# Nanobody mutations against the DjlA N-terminal domain

The target was the N-terminal domain of the bacterial co-chaperone DjlA.

Target sequence: MEVPMTREDQIQVCKLVAQAIFIDGQLTDNEMQMFDRLLSHFEITPPEKKIIVARNLDDDVSAMAQAIQGEDAKIEALVQLAQAISADGRTTGSERDILLRCAGAMGIPSEKLKEIVAPHMILD

Starting nanobody, numbered sequentially along the chain: QVQLQESGGGLVQAGESLRLSCAASGGTSSIMSMGWFRQAPGKEREFVASIRLKSGRTYAMDFVKGRFTISRDNSKNTLYLQMNSLKPEDTAVYYCAATEGIIPLRDEDDVDYWGQGTQVTVSS

Folding the sequences together gives this model.
């Protein structure tokens, strides 16, 4: 039975993507555009955006990934992460590590991860 | 508590230059980005330029690219806006802004702290 993505999970997906792309230093215009598209996709309001981009020094991508509860939301998060980090056609080792850590925290095996992200990027 | 204080505004003729300064004080270690917004008479406040403090990466609106340069002096905790080739259309109150959020500062809704504003008037 398919369970719709909750608003809580939609917000957590956005938080995870924001942490992954903005904390790693240099941000490209393409990654910014992808993030803006994500916010538009979930119809994120200005108050919700404030929560999503708030700095939290204790936040960790693994913990944020574990907070996502719905299986469809986990897959969506990994797709959105892959799209964001591969926006320029290049992916750094630290960006791939973040993707792998998030999938691990979600309990998603690396082979399934490769299938989920194949349309957007290539994992070894 | 973060406080922002602008200076350097005034009246100039078209084609001249001004440099605005913004001194930041109070718990400034949490600030991730700083920038400038402006509000012309009868208009909505609009983004001009910003800088991410850690990386030094800048963002600016097209209407000021090539004419305005944002920079900072980390030793003095001071943000600058160098405004060259000023036009009457640049007449506005200029506001210093800062955010603790992880996203680059480009949207008024992302601002956490505002300065009082400094008037810039460009006559023909």
């Amino acid at each position: 039975m398919e369970v719709p993505m909750t608003r809580e999970d939609q917000i957590q997906v956005c938080k995870l993507v924001a942490q992954a792309i903005f904390i790693d230093g240099q941000l490209t215009d393409n990654e910014m555009q992808m993030f803006d598209r994500l916010l538009s996709h979930f119809e994120i309001t200005p108050p919700e955006k404030k929560i999503i981009v708030a700095r939290n020094l204790d936040d960790d991508v693994s913990a944020m990934a574990q907070a996502i509860q719905g299986e469809d939301a986990k897959i969506e998060a990994l797709v959105q992460l892959a799209q964001a980090i591969s926006a320029d056609g290049r992916t750094t080792g630290s960006e791939r590590d973040i993707l792998l850590r998030c999938a691990g925290a979600m309990g998603i095996p690396s082979e399934k991860l490769k299938e989920i992200v194949a349309p957007h990027m290539i994992l070894d | 508590q973060v406080q922002l204080q602008e200076s350097g505004g005034g009246l100039v003729q078209a084609g001249e230059s001004l440099r605005l300064s913004c001194a930041a004080s109070g718990g400034t270690s949490s600030i991730m980005s700083m920038g400038w917004f402006r509000q012309a008479p009868g208009k909505e406040r609009e983004f001009v330029a910003s800088i991410r403090l850690k990386s030094g990466r800048t963002y600016a609106m097209d209407f000021v690219k090539g004419r305005f340069t944002i920079s900072r002096d980390n030793s003095k905790n001071t943000l600058y806006l160098q405004m060259n080739s000023l036009k009457p259309e640049d007449t506005a109150v200029y506001y210093c802004a800062a955010t603790e959020g992880i996203i680059p500062l480009r949207d008024e809704d992302d601002v956490d702290y505002w300065g009082q504003g400094t008037q810039v008037t460009v006559s023909s």

The structures are computed models, and whether each change helped or hurt binding was likewise predicted by computation, never tested by measurement.

## 1. Tyr59Leu/Ile102Phe

Round 1 joined Tyr59Leu in CDR2 to Ile102Phe in CDR3, and predicted affinity was lower than for the parent, the starting nanobody. In the parent, Tyr59 only grazed the target's Leu27. Ile102 was far more engaged: it packed against the target's Ala18, Phe22, Ile23, Val53 and Arg55, and its backbone hydrogen-bonded with that of Val53. The model gave no reliable placement for the double mutant, so its new contacts cannot be read. Phe may have been too large for the site that held Ile102, but the pairing leaves the blame unassigned. The parent was kept.

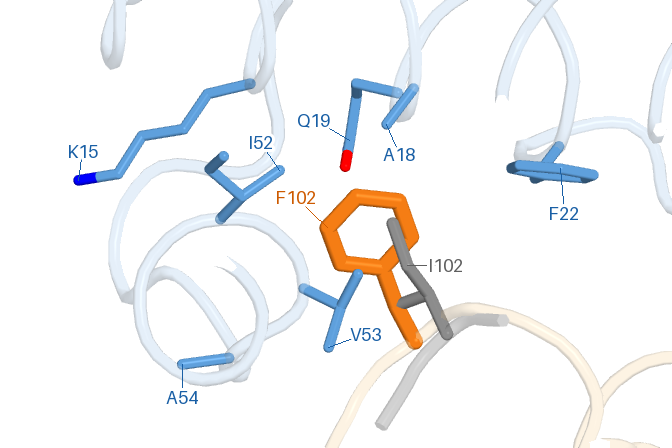
Close-up of Ile102Phe, with the old side chain in gray, the new one in orange and target residues including Ala18, Phe22 and Val53 in blue. Dashes in these pictures mark polar contacts in a single prediction; some don't hold up in repeat predictions, and the text doesn't count them.

## 2. Ile102Tyr

Ile102Tyr, made alone, was far inferior to the parent by the score. The parent's isoleucine sat among Ala18, Phe22, Ile23 and Val53 of the target, a largely greasy group. Tyrosine is bulkier and carries a polar hydroxyl, which probably suited those neighbors poorly. The modelled position of the mutant was again too uncertain to show what replaced the lost contacts. The parent stayed unchanged.

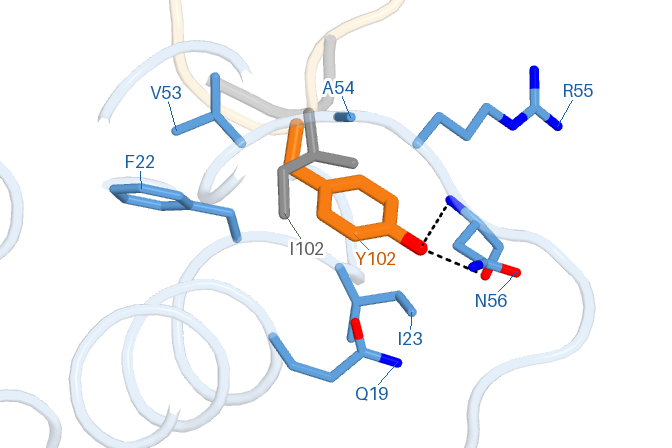
Close-up of Ile102Tyr, with the target's Phe22, Ile23, Val53 and Arg55 among the residues drawn.

## 3. Ile102Thr/Asp107Pro

Here Ile102Thr was combined with Asp107Pro, also in CDR3, and the double mutant was expected to be a much weaker binder. Threonine is smaller and more polar than isoleucine, so it likely offered less to the target's hydrophobic residues. Asp107 had made only slight contact with the target's Lys49, though proline can also restrict a loop's backbone. No trustworthy pose emerged, and the two effects cannot be separated. The parent carried on as before.

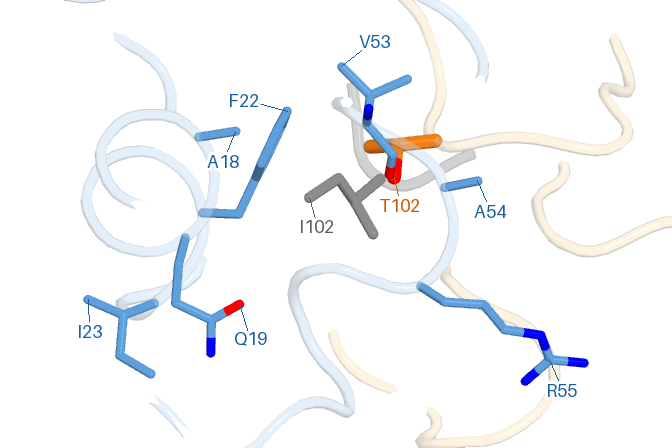
Close-up of Ile102Thr, with the target's Ala18, Phe22, Ile23 and Val53 among the residues drawn.

## 4. Ile102Gly/Asp110Tyr

With Ile102Gly and Asp110Tyr together, computed binding went down sharply. Glycine has no side chain with which to pack against Phe22 and Val53. Asp110, also in CDR3, had formed a salt bridge with the target's Lys49 and a backbone hydrogen bond to Lys50; tyrosine cannot supply the negative charge. Either loss could have contributed, but the model was not confident enough to show the new interface. Neither mutation was carried forward.

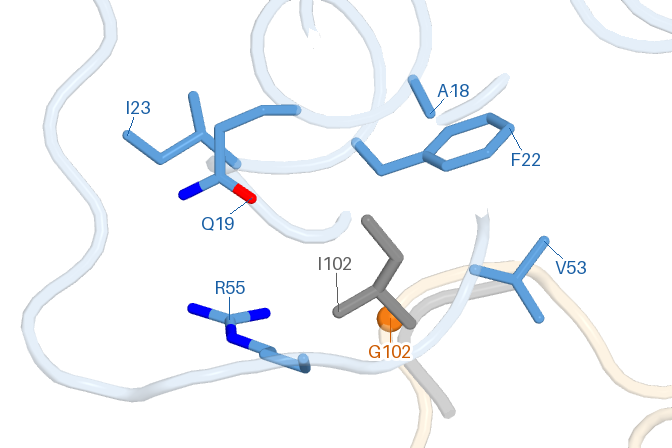
Close-up of Ile102Gly, with the target's Ala18, Phe22, Ile23 and Val53 among the residues drawn.

## 5. Ile103Ala

Round 5 trimmed the neighboring CDR3 residue through Ile103Ala, and the predicted effect was positive. Ile103 had packed against the target's Phe22, Phe35 and Val53; Ala103 kept Phe22 and Val53 but gave up Phe35. A smaller side chain may simply have fitted better here, although the contact list alone, one partner shorter, does not show why. Ile103Ala became part of the new parent.

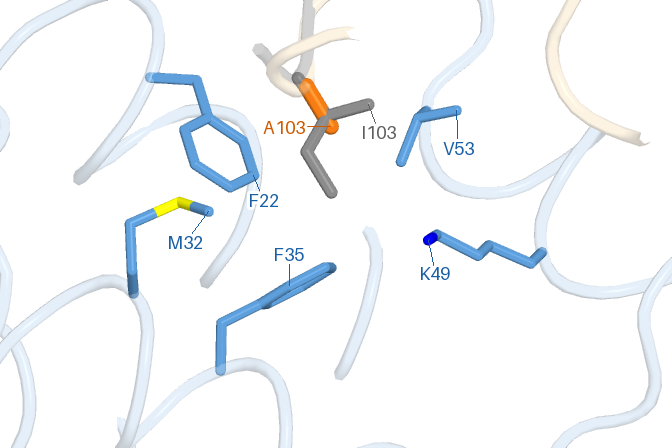
Close-up of Ile103Ala, with the target's Phe22, Phe35 and Val53 among the residues drawn.

## 6. Ser30Val/Arg106Lys

Ser30Val in CDR1 and Arg106Lys in CDR3 went in together, and the pair was inferior to the parent by the score. Ser30 had made a backbone hydrogen bond to the target's Arg55, which Val30 lost. Arg106 had packed on Met32 and formed a salt bridge with Asp36; Lys106 kept only a light touch on Met32. Lysine carries the same charge but is shorter, which may be why the salt bridge disappeared. How much each mutation cost is unknown, and the parent retained Ser30 and Arg106.

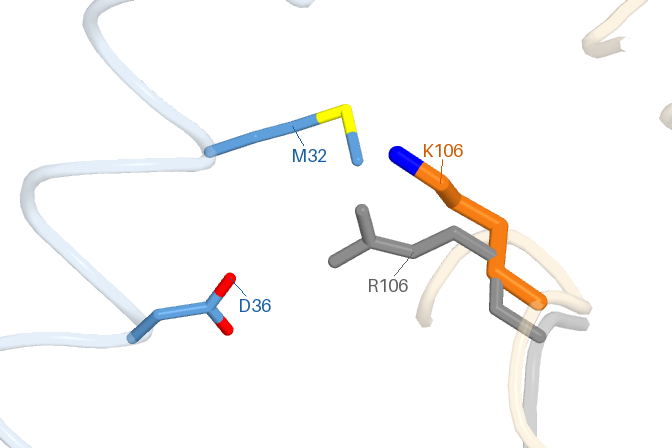
Close-up of Arg106Lys, with the target's Met32 and Asp36.

## 7. Ala103His

Ala103His was expected to be a much weaker binder than the parent. His103 still packed against the target's Phe22 and Val53 and even added Lys49, so it gained contact rather than losing it. Elsewhere, Asp110 lost its backbone hydrogen bond to Lys50. The larger, polar ring was probably a poor match for a place where alanine had done well. The parent kept Ala103.

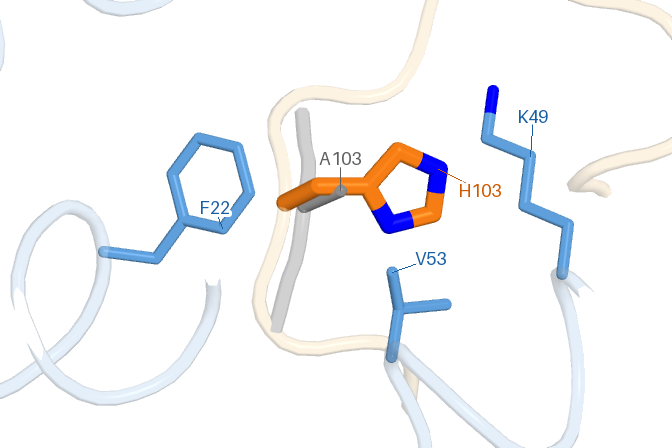
Close-up of Ala103His, with the target's Phe22, Lys49 and Val53.

## 8. Arg52Tyr/Asp107Glu

Arg52Tyr in CDR2 was paired with Asp107Glu in CDR3, and predicted affinity was higher. Arg52 had made only light contact with the target's Phe22 and Leu27. Tyr52 packed on Leu27, and its side chain hydrogen-bonded to the backbone of Phe22. Asp107 had no lasting contact in this parent, while Glu107 formed a salt bridge with Lys49. The nanobody's Lys54 also gained a hydrogen bond to the backbone of Ile23. Tyrosine's mix of aromatic surface and hydroxyl plausibly helped, as did glutamate's longer acidic side chain, but their shares are unresolved. Both mutations entered the new parent.

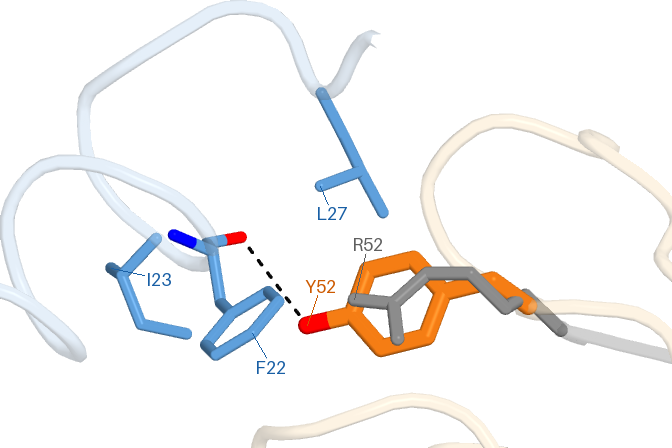
Close-up of Arg52Tyr, with the target's Phe22, Ile23 and Leu27.

## 9. Ala103Val/Glu107Trp

Ala103Val and Glu107Trp were made together, and computed binding went down. Val103 packed on the same two target residues as alanine, Phe22 and Val53. Trp107 merely brushed Asp36 and Lys49, and being uncharged it could not keep the salt bridge to Lys49. Tyr52 and Ser55 picked up contacts with Gly25, but Arg57 lost its salt bridge with Asp29, and Ile102 no longer packed on Ile23. The lost charge pairs may explain the decline, without settling valine's part in it. The parent kept Ala103 and Glu107.

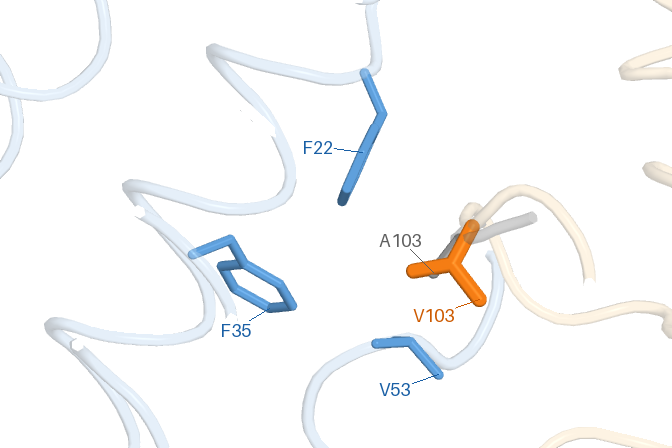
Close-up of Ala103Val, with the target's Phe22, Phe35 and Val53.

## 10. Ile102Phe

Ile102Phe returned, this time alone, and the predicted effect was strongly negative. The pose was now clear enough to read. Phe102 kept the target's Phe22, Val53 and Arg55 as well as the backbone hydrogen bonding with Val53, but exchanged Ala18 and Ile23 for Gln19. New contacts from Lys54 to Gly25 and from the backbone of Asp109 to Lys50 did not compensate. The larger aromatic ring seemingly could not settle where isoleucine had. Ile102 remained in the parent.

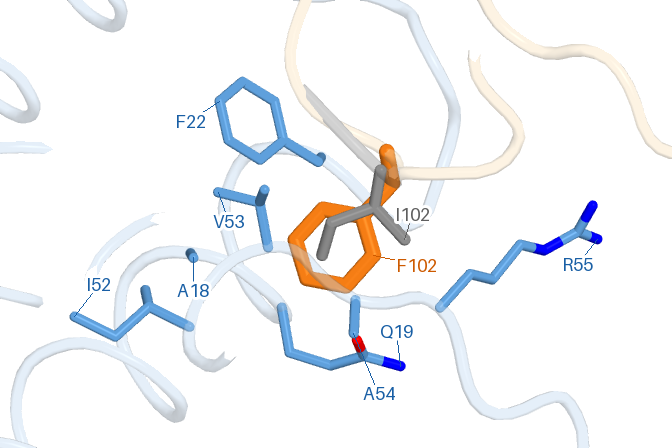
Close-up of Ile102Phe, with the target's Ala18, Gln19, Phe22 and Val53 among the residues drawn.

## 11. Asp109Tyr

Asp109Tyr, in CDR3, left predicted affinity about level with the parent. Asp109 had packed on the target's Pro46, and Tyr109 reached both Pro46 and Pro47, as a larger aromatic side chain might. Against that, Tyr52 lost its hydrogen bond to Phe22, and Ile102 lost its packing on Ile23. These gains and losses may have roughly cancelled. The mutation was not adopted, and Asp109 stayed.

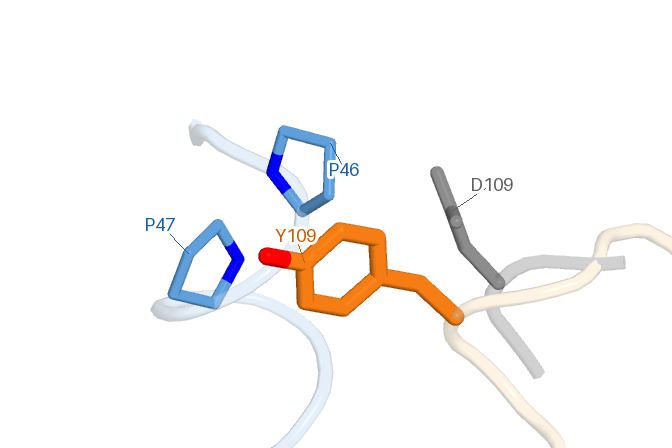
Close-up of Asp109Tyr, with the target's Pro46 and Pro47.

## 12. Arg57Lys/Tyr59Phe

Two CDR2 mutations, Arg57Lys and Tyr59Phe, were combined, and the result was superior to the parent by the score. Lys57 gave up arginine's hydrogen bond to the backbone of Leu27, but it kept the salt bridge with Asp29 and packed on both residues. Tyr59 had lightly touched Leu27, Asp29 and Met32, whereas Phe59 packed firmly on Met32. Removing the hydroxyl probably suited that hydrophobic partner, though the contribution of each mutation was not isolated. Both joined the new parent.

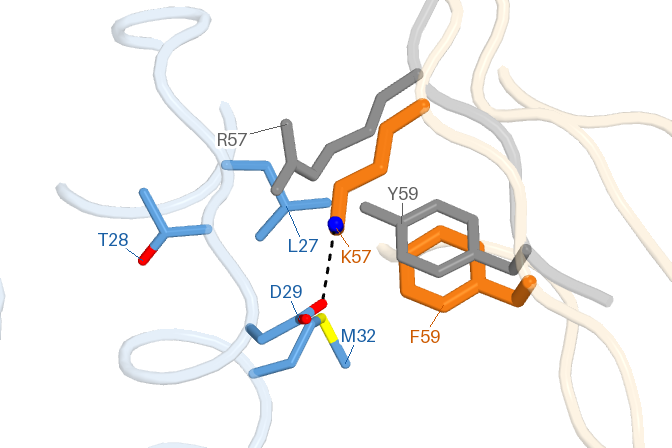
Close-up of Arg57Lys and Tyr59Phe, with the target's Leu27, Thr28, Asp29 and Met32.

## 13. Tyr52Leu/Asp110Ser

Tyr52Leu and Asp110Ser together were expected to give a weaker binder. Leu52 could not make tyrosine's side-chain hydrogen bond to Phe22 and only skimmed Leu27. Ser110, lacking a negative charge, lost the salt bridge with Lys49, and the backbone hydrogen bond to Lys50 went too. Lys57 also stopped packing on Asp29. Both substitutions removed polar interactions, so either or both may have been responsible. The parent kept Tyr52 and Asp110.

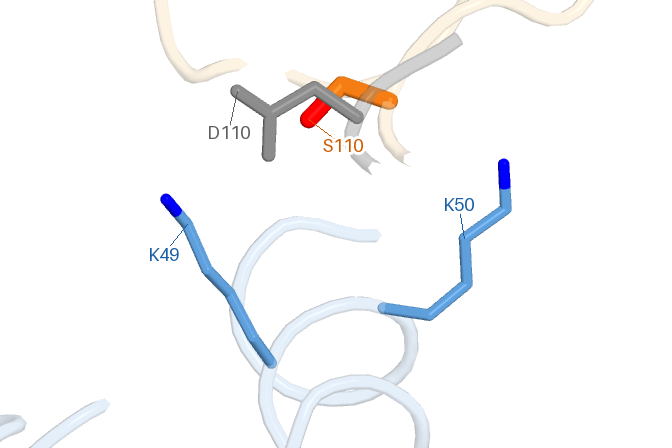
Close-up of Asp110Ser, with the target's Lys49 and Lys50.

## 14. Ala103Val/Arg106Glu

Ala103Val reappeared, now beside Arg106Glu, and predicted affinity was lower. Val103 again packed on Phe22 and Val53, just as alanine had. At 106, the parent's arginine packed on Met32 and paired with Asp36, despite sitting near the like-charged Lys49. Glu106 barely met Met32, and its negative charge would be expected to repel Asp36 rather than attract it. That reversal is a likely cause, but valine's effect remained entangled with it. Neither mutation was kept.

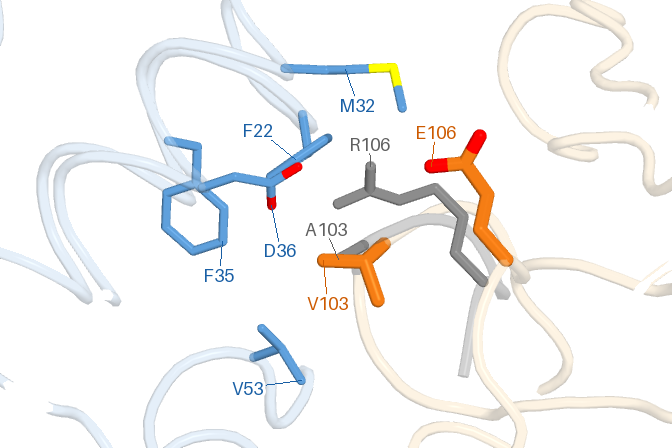
Close-up of Ala103Val and Arg106Glu, with the target's Phe22, Met32, Asp36 and Val53 among the residues drawn.

## 15. Ile31Ser

Ile31Ser, in CDR1, was inferior to the parent by the score. Neither Ile31 nor Ser31 held a steady contact with the target, so the direct contacts do not explain the drop. Lys57 lost its packing on Asp29 and Ile102 its packing on Ile23, but how a change at 31 led to that is unclear. Ile31 was retained.

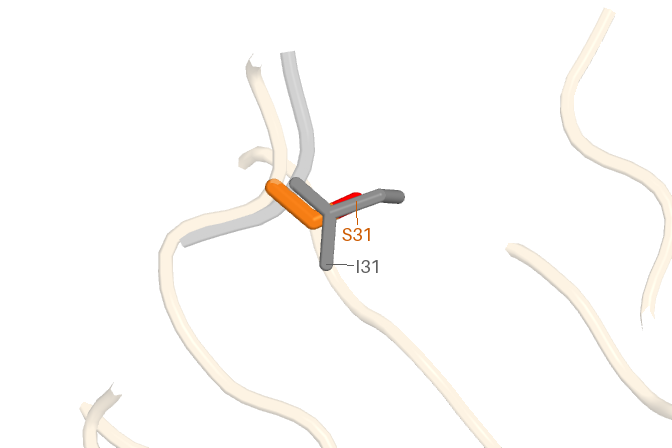
Close-up of Ile31Ser, with no target residue close enough to be drawn.

## The resulting design

The best design was therefore the parent from round 12, carrying Arg52Tyr, Arg57Lys, Tyr59Phe, Ile103Ala and Asp107Glu. It was predicted to bind far better than the starting nanobody.

Final sequence: QVQLQESGGGLVQAGESLRLSCAASGGTSSIMSMGWFRQAPGKEREFVASIYLKSGKTFAMDFVKGRFTISRDNSKNTLYLQMNSLKPEDTAVYYCAATEGIAPLREEDDVDYWGQGTQVTVSS

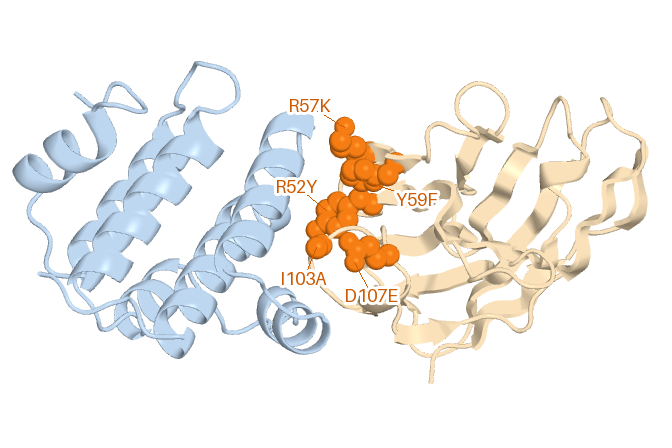
The whole final complex, with the target in pale blue, the nanobody in pale orange and the side chains that differ from the start as orange spheres.

## What this target wants from a binder

The predictions favor a hydrophobic, mid-sized side chain at 102, set among the target's Ala18, Phe22, Ile23 and Val53. Isoleucine outranked every replacement; phenylalanine and tyrosine each failed alone, while threonine and glycine failed only in pairs. Next to it, position 103 favors something small: alanine beat isoleucine and histidine directly, and valine did worse only in combinations.

Around this core, charge matters. The predictions favor an acid at 110 facing Lys49 and Lys50, and arginine at 106 facing Asp36, though every alternative there was tested alongside another mutation. Lysine at 57 can pair with Asp29. Glutamate at 107 came in with a favorable pair, but its salt bridge with Lys49 was not among the final model's contacts, so its value is less certain.

In CDR2, tyrosine at 52 suits Leu27 and the backbone of Phe22, and phenylalanine at 59 suits Met32, again with credit shared. Position 109 appears tolerant, and Ile31 is worth keeping even without a contact to justify it. What the predictions advise against is bulk at 102 or 103, loss of the acid at 110, and a negative charge at 106.